The binder covered a β-sheet surface on the AsnC/Lrp ligand binding domain-containing transcription regulator protein from Actinomycetota. The middle of this surface was hydrophobic, with polar and charged side chains around its rim. All structures and binding outcomes here were computed predictions, and none was measured experimentally.

Target sequence: MINAIVLIDAEADLIPEAAQAVADVDGVSEVYSCAGDVDLIAIVKVRDHASIAEVITKHINRVRGVRSTTTHIAFQSYSSADVDAGFSIGE

Starting 64-residue minibinder: SPEGAKISEAYLEEMSDEELESFVEIFQEIIEKSKNPGMILAASALRENVMGFLARKRARRAAQ

Here is the predicted structure of the unmutated complex.
Amino acid sequence: MINAIVLIDAEADLIPEAAQAVADVDGVSEVYSCAGDVDLIAIVKVRDHASIAEVITKHINRVRGVRSTTTHIAFQSYSSADVDAGFSIGE
Amino acid sequence: SPEGAKISEAYLEEMSDEELESFVEIFQEIIEKSKNPGMILAASALRENVMGFLARKRARRAAQ
């Protein structure tokens, strides 16, 4: 099993609907809305890395109101535990 | 609410110590890098929740 934390940037007007729709995605265990901003945190558990990519790209990203996501995979992040290298390089 | 955010114990029971430690590190990274106060509060609550669970799990194991 693969455990992941998904940070979700969502449209303010659509937060309740987006949170519910994300929670309904197969593989999403829990969703938390963050006060003061439009962000959600989803806890995801799936069988393998291919399944996590499918959940993100084909399901979560297509939820109405979801603008972007950032995914942290527990096993890979733990084994590669350099915080700065993980976030700042994609530009 | 962000201050009350908790991962269920049923979920955490299925995770290894290494996976739990990885979650703690991810939430710490979010706290350190985020500019969103709501995200920081939620990640802080979740980090405390997982740390507390891991500490109790280790204490139970040490008592056996």
């Amino acid at each position: 099993m693969i455990n992941a934390i998904v940070l979700i940037d969502a449209e303010a007007d659509l937060i309740p609907e987006a949170a519910q729709a994300v929670a309904d995605v197969d593989g999403v265990s829990e969703v938390y809305s963050c006060a003061g901003d439009v962000d959600l945190i989803a806890i995801v558990k799936v069988r393998d890395h291919a399944s996590i990519a499918e959940v993100i790209t084909k399901h979560i990203n297509r939820v109405r109101g979801v603008r972007s996501t950032t995914t942290h995979i527990a096993f890979q992040s733990y084994s590669s535990a350099d915080v700065d290298a993980g976030f700042s390089i994609g530009e | 609410s962000p201050e009350g955010a908790k991962i269920s114990e049923a979920y955490l029971e299925e995770m290894s110590d290494e996976e739990l430690e990885s979650f703690v590190e991810i939430f710490q990274e979010i706290i350190e890098k985020s500019k969103n106060p709501g995200m920081i509060l939620a990640a802080s609550a979740l980090r405390e929740n997982v740390m507390g669970f891991l500490a109790r799990k280790r204490a139970r194991r040490a008592a056996q």

The binder's second helix laid F23, I26, F27 and I30 across target I5, L7, I43, H72 and A74, while M39 and L46 of the third helix met target I41. The N-terminal loop made backbone hydrogen bonds to target E30 and Y32, and E14 in the first helix formed a salt bridge with target K45. Below, residues belong to the binder unless assigned to the target, and the parent sequence is the best design at that point.

## Mutant 1

I7->K + M15->Q + E29->S was predicted to be damaging. In the parent sequence, the loop residues I7 and M15 rested on target I43 and N3, respectively, while E29 only grazed target H72. The mutant could not be placed reliably. A charge beside target I43 was a plausible cost, but was not tested alone.

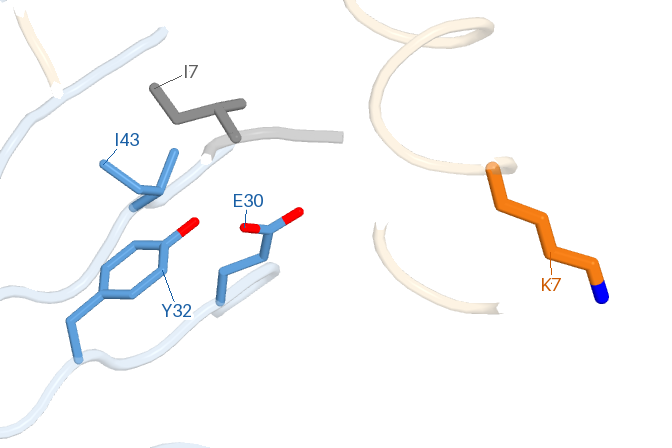
I7->K laid onto the parent pose, with the old side chain gray, the new one orange, and target E30, Y32 and I43 blue. These views use one predicted model apiece and draw its polar contacts as dashes; the discussion ignores those that don't recur across predictions.

## Mutant 2

Y11->L + K33->E was predicted to destabilize the complex. Y11, in the first helix, had hydrogen-bonded to target N3 and the backbone of target V44, and lain against target S29, I43 and K45. K33 had no lasting contact. Without a dependable model of the mutant, losing the tyrosine could not be weighed against reversing the charge.

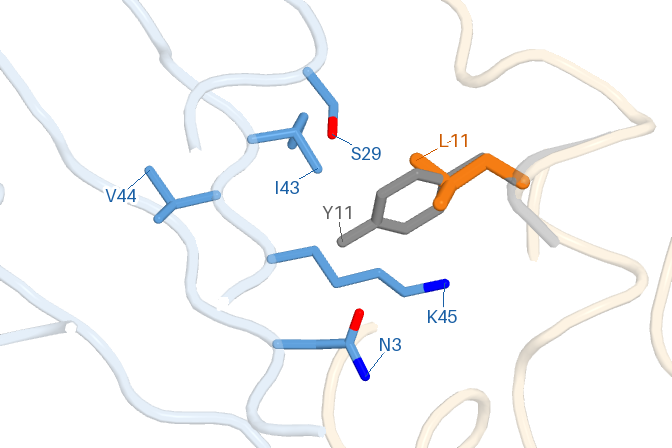
Y11->L overlaid on the parent pose, among target N3, S29, I43, V44 and K45.

## Mutant 3

E18->V + I30->F + G38->Y was predicted to be strongly deleterious. I30 had sat against target L7, G38 had skimmed target C34 and A35, and E18 had no regular partner. No clear binding mode emerged. The added aromatic rings may have crowded that end of the interface.

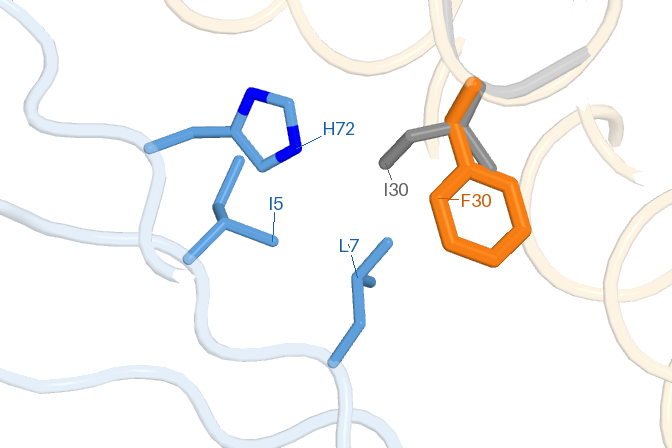
I30->F superimposed on the parent pose, near target I5, L7 and H72.

## Mutant 4

For E25->R + K33->F, the predicted effect was damaging. Neither second-helix residue had consistently touched the target, and the mutant's placement was uncertain, so the contacts did not explain the loss.

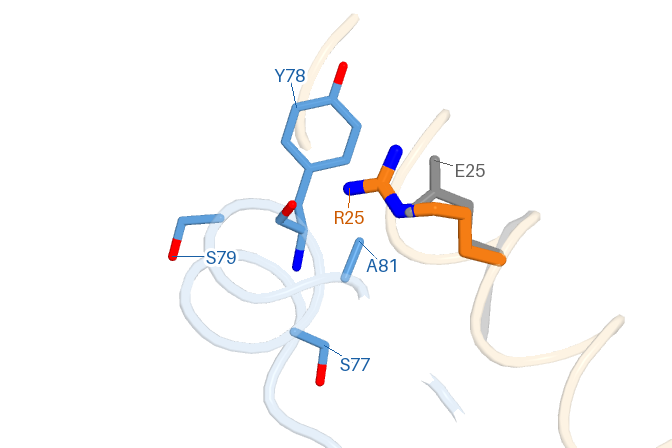
E25->R set onto the parent pose, with target S77, Y78, S79 and A81.

## Mutant 5

M39->L + A42->L was predicted to stabilize the complex, and both mutations entered the parent sequence. In the third helix, A42 had scarcely reached target C34 and I41, whereas L42 nestled against both and against target Y32. L39 kept target C34 and I41 but gave up target L7 and D39. The larger side chain at 42 probably filled a hydrophobic gap, although neither mutation was tested alone.

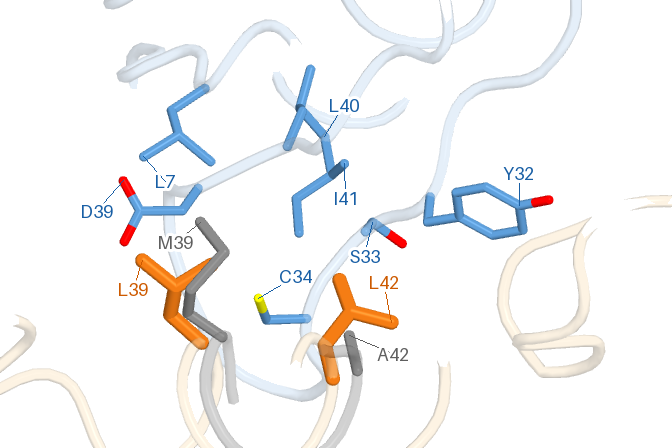
M39->L + A42->L against target L7, Y32, C34, D39 and I41.

## Mutant 6

E19->Y + E29->R was predicted to be severely damaging. Early in the second helix, E19 had hydrogen-bonded to target N3 and Q76, while E29 merely brushed target H72. The mutant had no trustworthy pose. A carboxylate suits those amide partners, and a bulky tyrosine may have been unable to replace it.

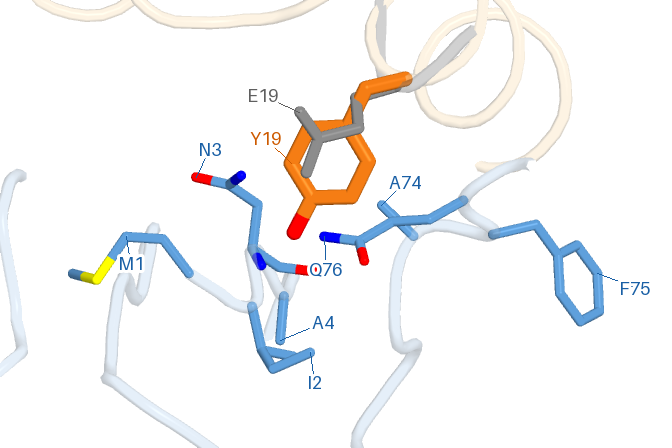
E19->Y mapped onto the parent pose, near target N3, F75 and Q76.

## Mutant 7

Y11->L + G38->R + L39->M was predicted to be neutral, and the parent sequence stayed unchanged. L11 lacked the tyrosine's hydrogen bond to target N3 but lay against target S29, E30 and I43. R38 leaned on target C34, while M39 exchanged that contact for target D39. The backbone hydrogen bonds from K6 and I7 to target Y32 disappeared, so gains and losses may have cancelled.

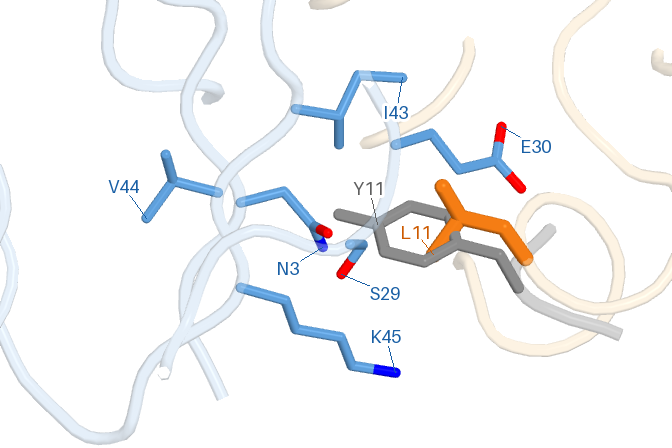
Y11->L beside target N3, S29, E30, I43 and K45.

## Mutant 8

Y11->L + G38->K was predicted to be advantageous and became the parent sequence. L11 rested on target E30 and I43, and K38, early in the third helix, reached target D37, where a positive charge should be welcome. The gain came despite losing the backbone hydrogen bonds to target Y32 and the packing of E19 against target Q76. Since mutant 7 also carried L11, the difference between them lay in lysine at 38, leucine at 39, or both.

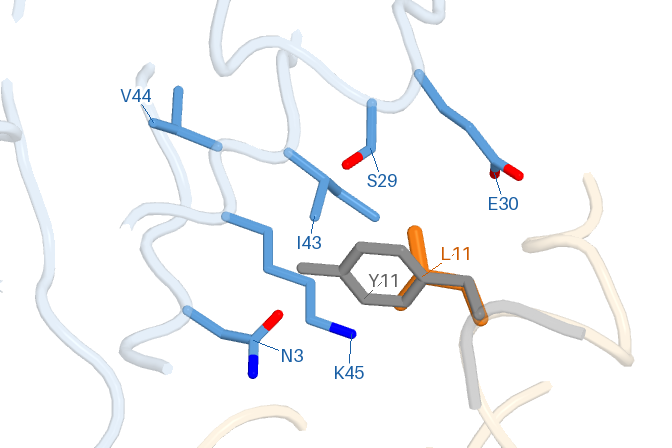
Y11->L with target N3, E30, I43 and K45.

## Mutant 9

I7->H + E14->Y was predicted to destabilize the complex greatly. I7 had covered target Y32 and I43, and E14 had paired with target K45. No reliable arrangement was found for the mutant. Histidine is more polar than isoleucine and tyrosine cannot supply the salt bridge, so either could have been responsible.

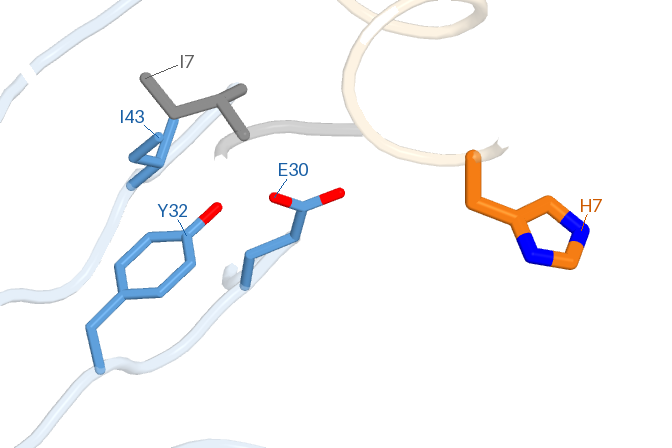
I7->H laid over the parent pose, by target E30, Y32 and I43.

## Mutant 10

With S8->N + K38->Y, the predicted effect was strongly deleterious. Loop residue S8 had held target E30 through both backbone and side-chain hydrogen bonds, whereas N8 simply rested against it, and L11 lost that contact. Y38 lay on target C34 and D37 but offered no complementary charge. K6 regained its backbone bond to target Y32, which apparently could not offset these losses.

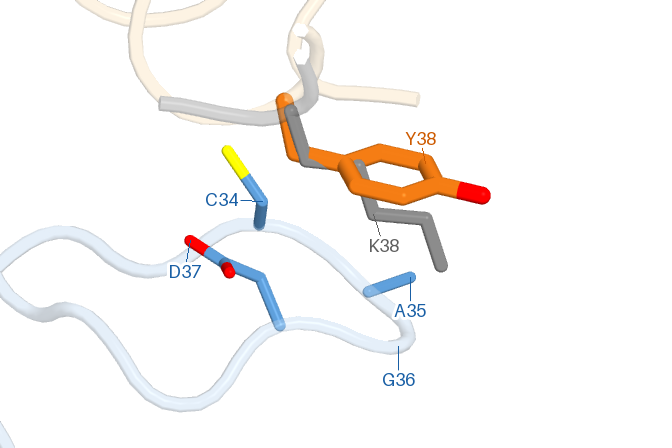
K38->Y next to target C34, A35, G36 and D37.

## Mutant 11

E18->W + S22->A + F27->V was predicted to be highly damaging. Along the second helix, E18 had touched target S77, S22 had hydrogen-bonded to the backbone of target F75, and F27 had covered target I5 and I41. The mutant's binding mode was unresolved. The missing hydroxyl, the smaller hydrophobic side chain and the bulky tryptophan were all possible causes.

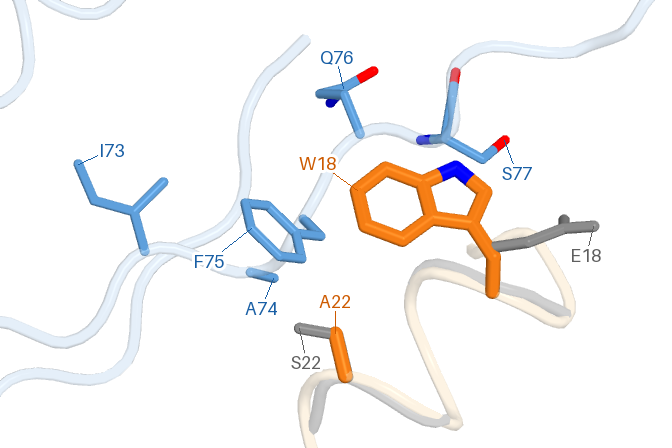
E18->W + S22->A placed on the parent pose, along target A74, F75, Q76 and S77.

## Mutant 12

E18->G + V50->T was predicted to be beneficial, and both mutations were carried forward. G18 gave up the glutamate's contact with target S77 and only grazed target F75 and S79. Position 50, in the third helix, had no persistent contact before or after, and F27 lost touch with target I41. These changes did not account for the improvement.

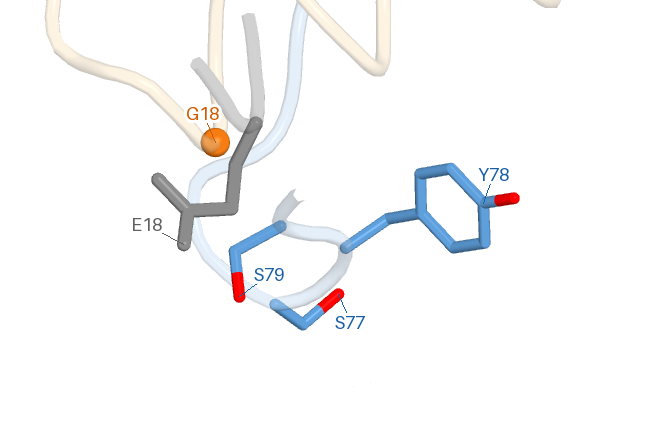
E18->G near target S77, Y78 and S79.

## Mutant 13

M15->E + L39->V was predicted to destabilize the complex severely. M15 had lain against target N3, and L39 in this parent against target L7, D39 and I41. The mutant could not be positioned with confidence. Valine is shorter than leucine and less suited to a helix, so it may have left that patch poorly covered, though the new charge at 15 could also have mattered.

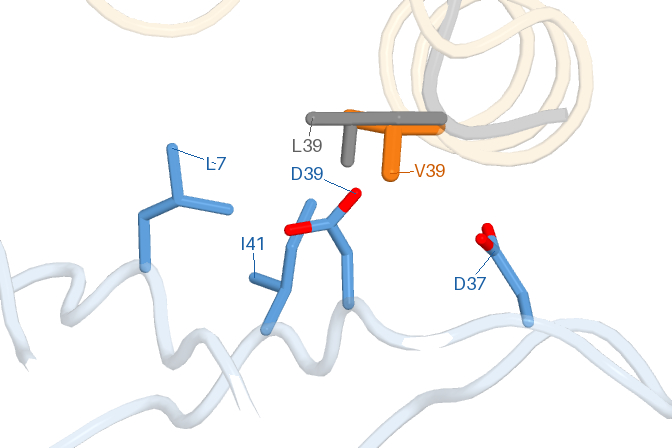
L39->V overlaid on the parent pose, facing target L7, D37, D39 and I41.

## Mutant 14

E29->S + L39->M was predicted to be deleterious. S29 lost a marginal contact with target H72. M39 kept target D39 and I41 but touched target C34 instead of target L7. Leucine may have fitted this hydrophobic patch better, consistent with mutants 7 and 8, but the serine's effect was not separated out.

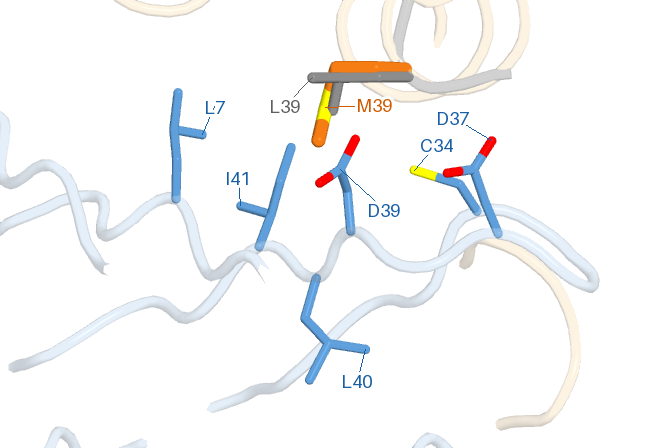
L39->M among target L7, C34, D39 and I41.

## Mutant 15

For I7->N + E14->W, the prediction was a large destabilization. The mutations removed the isoleucine lying on target I43 and the salt bridge to target K45, and no credible pose remained. As in mutant 9, the two positions changed together, suggesting that at least one of these interactions mattered.

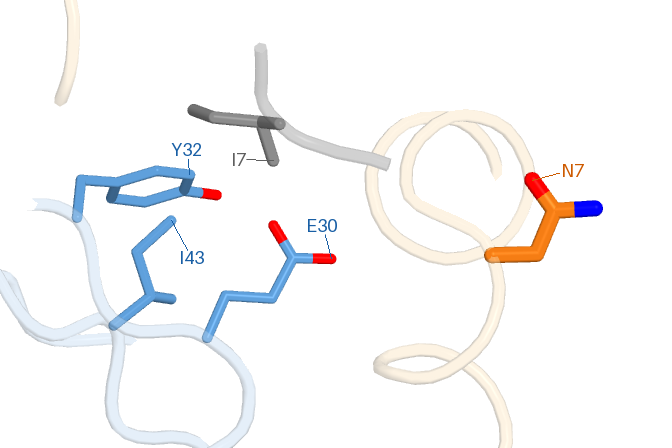
I7->N superimposed on the parent pose, with target E30, Y32 and I43.

## Mutant 16

E3->G + N36->R + K38->G was predicted to be advantageous and gave the new parent sequence. In the loop before the third helix, N36 had hydrogen-bonded to target D37 and D39, whereas R36 formed salt bridges with target D9 and D39. G38 traded the lysine's packing and its hydrogen bond to target A35 for a backbone hydrogen bond to target D37. Position 3 stayed disengaged, and S22 gained packing against target F75. Arginine's match to the acidic rim was a likely contributor, though it was not isolated.

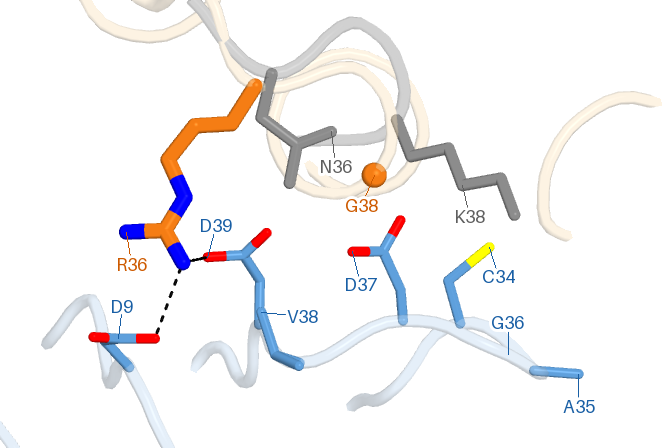
N36->R + K38->G with target D9, C34, A35, D37 and D39.

## Mutant 17

I26->Q + F27->Y was predicted to be very damaging. In the middle of the second helix, I26 had contacted target I5, H72 and A74, and F27 had also met target I5. The mutant lacked a well-defined pose. Both mutations added polar groups at the hydrophobic centre, where burying them was probably costly.

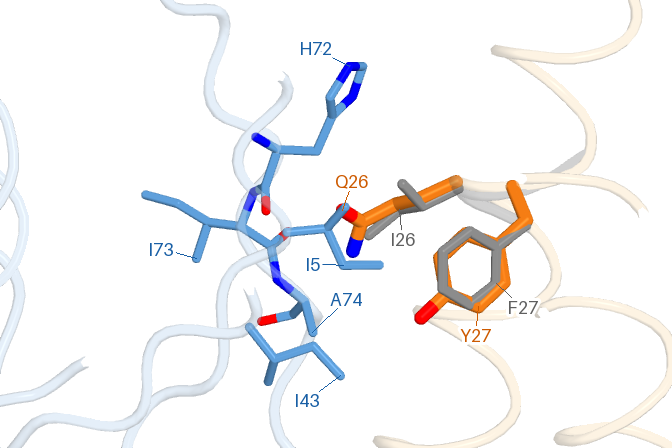
I26->Q + F27->Y set onto the parent pose, over target I5, I43, H72 and A74.

## The resulting design

The best design was mutant 16, predicted to form a far more favorable complex than the start. It carried E3->G + Y11->L + E18->G + N36->R + M39->L + A42->L + V50->T, with position 38 back at glycine.

Final sequence: SPGGAKISEALLEEMSDGELESFVEIFQEIIEKSKRPGLILLASALRENTMGFLARKRARRAAQ

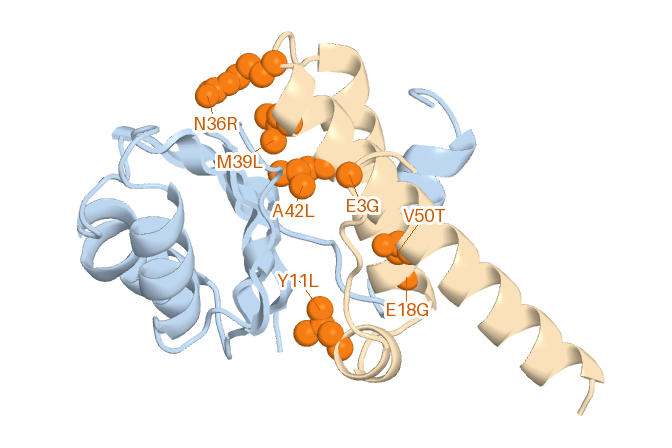
The whole final complex, with the target pale blue, the binder pale orange, and side chains that differ from the start as orange spheres.

## What this target wants

The predictions favored hydrophobic cover across the sheet: F23, I26, F27 and I30 over target I5, L7, I43 and A74, and I7 and L11 at target I43. L39, L42 and L46 surrounded target I41, with the last two also reaching target Y32. At 39, designs with leucine fared better than those with methionine or valine, always alongside other mutations.

At the rim, the favored design matched charges, with arginine at 36 for target D9 and D39 and glutamate at 14 for target K45. Small serines at 8 and 22 hydrogen-bonded to target E30 and the backbone of target F75, and E19 to target N3. Glycine or lysine was acceptable at 38.

The predictions argued against polar residues at 7 and 26, replacing the phenylalanine at 27, and aromatic residues at 14, 19 and 38. Each warning came from combined mutations, so the overall pattern was firmer than any single preference: a nonpolar centre, bordered by side chains that complement the target's charges and hydrogen-bonding groups.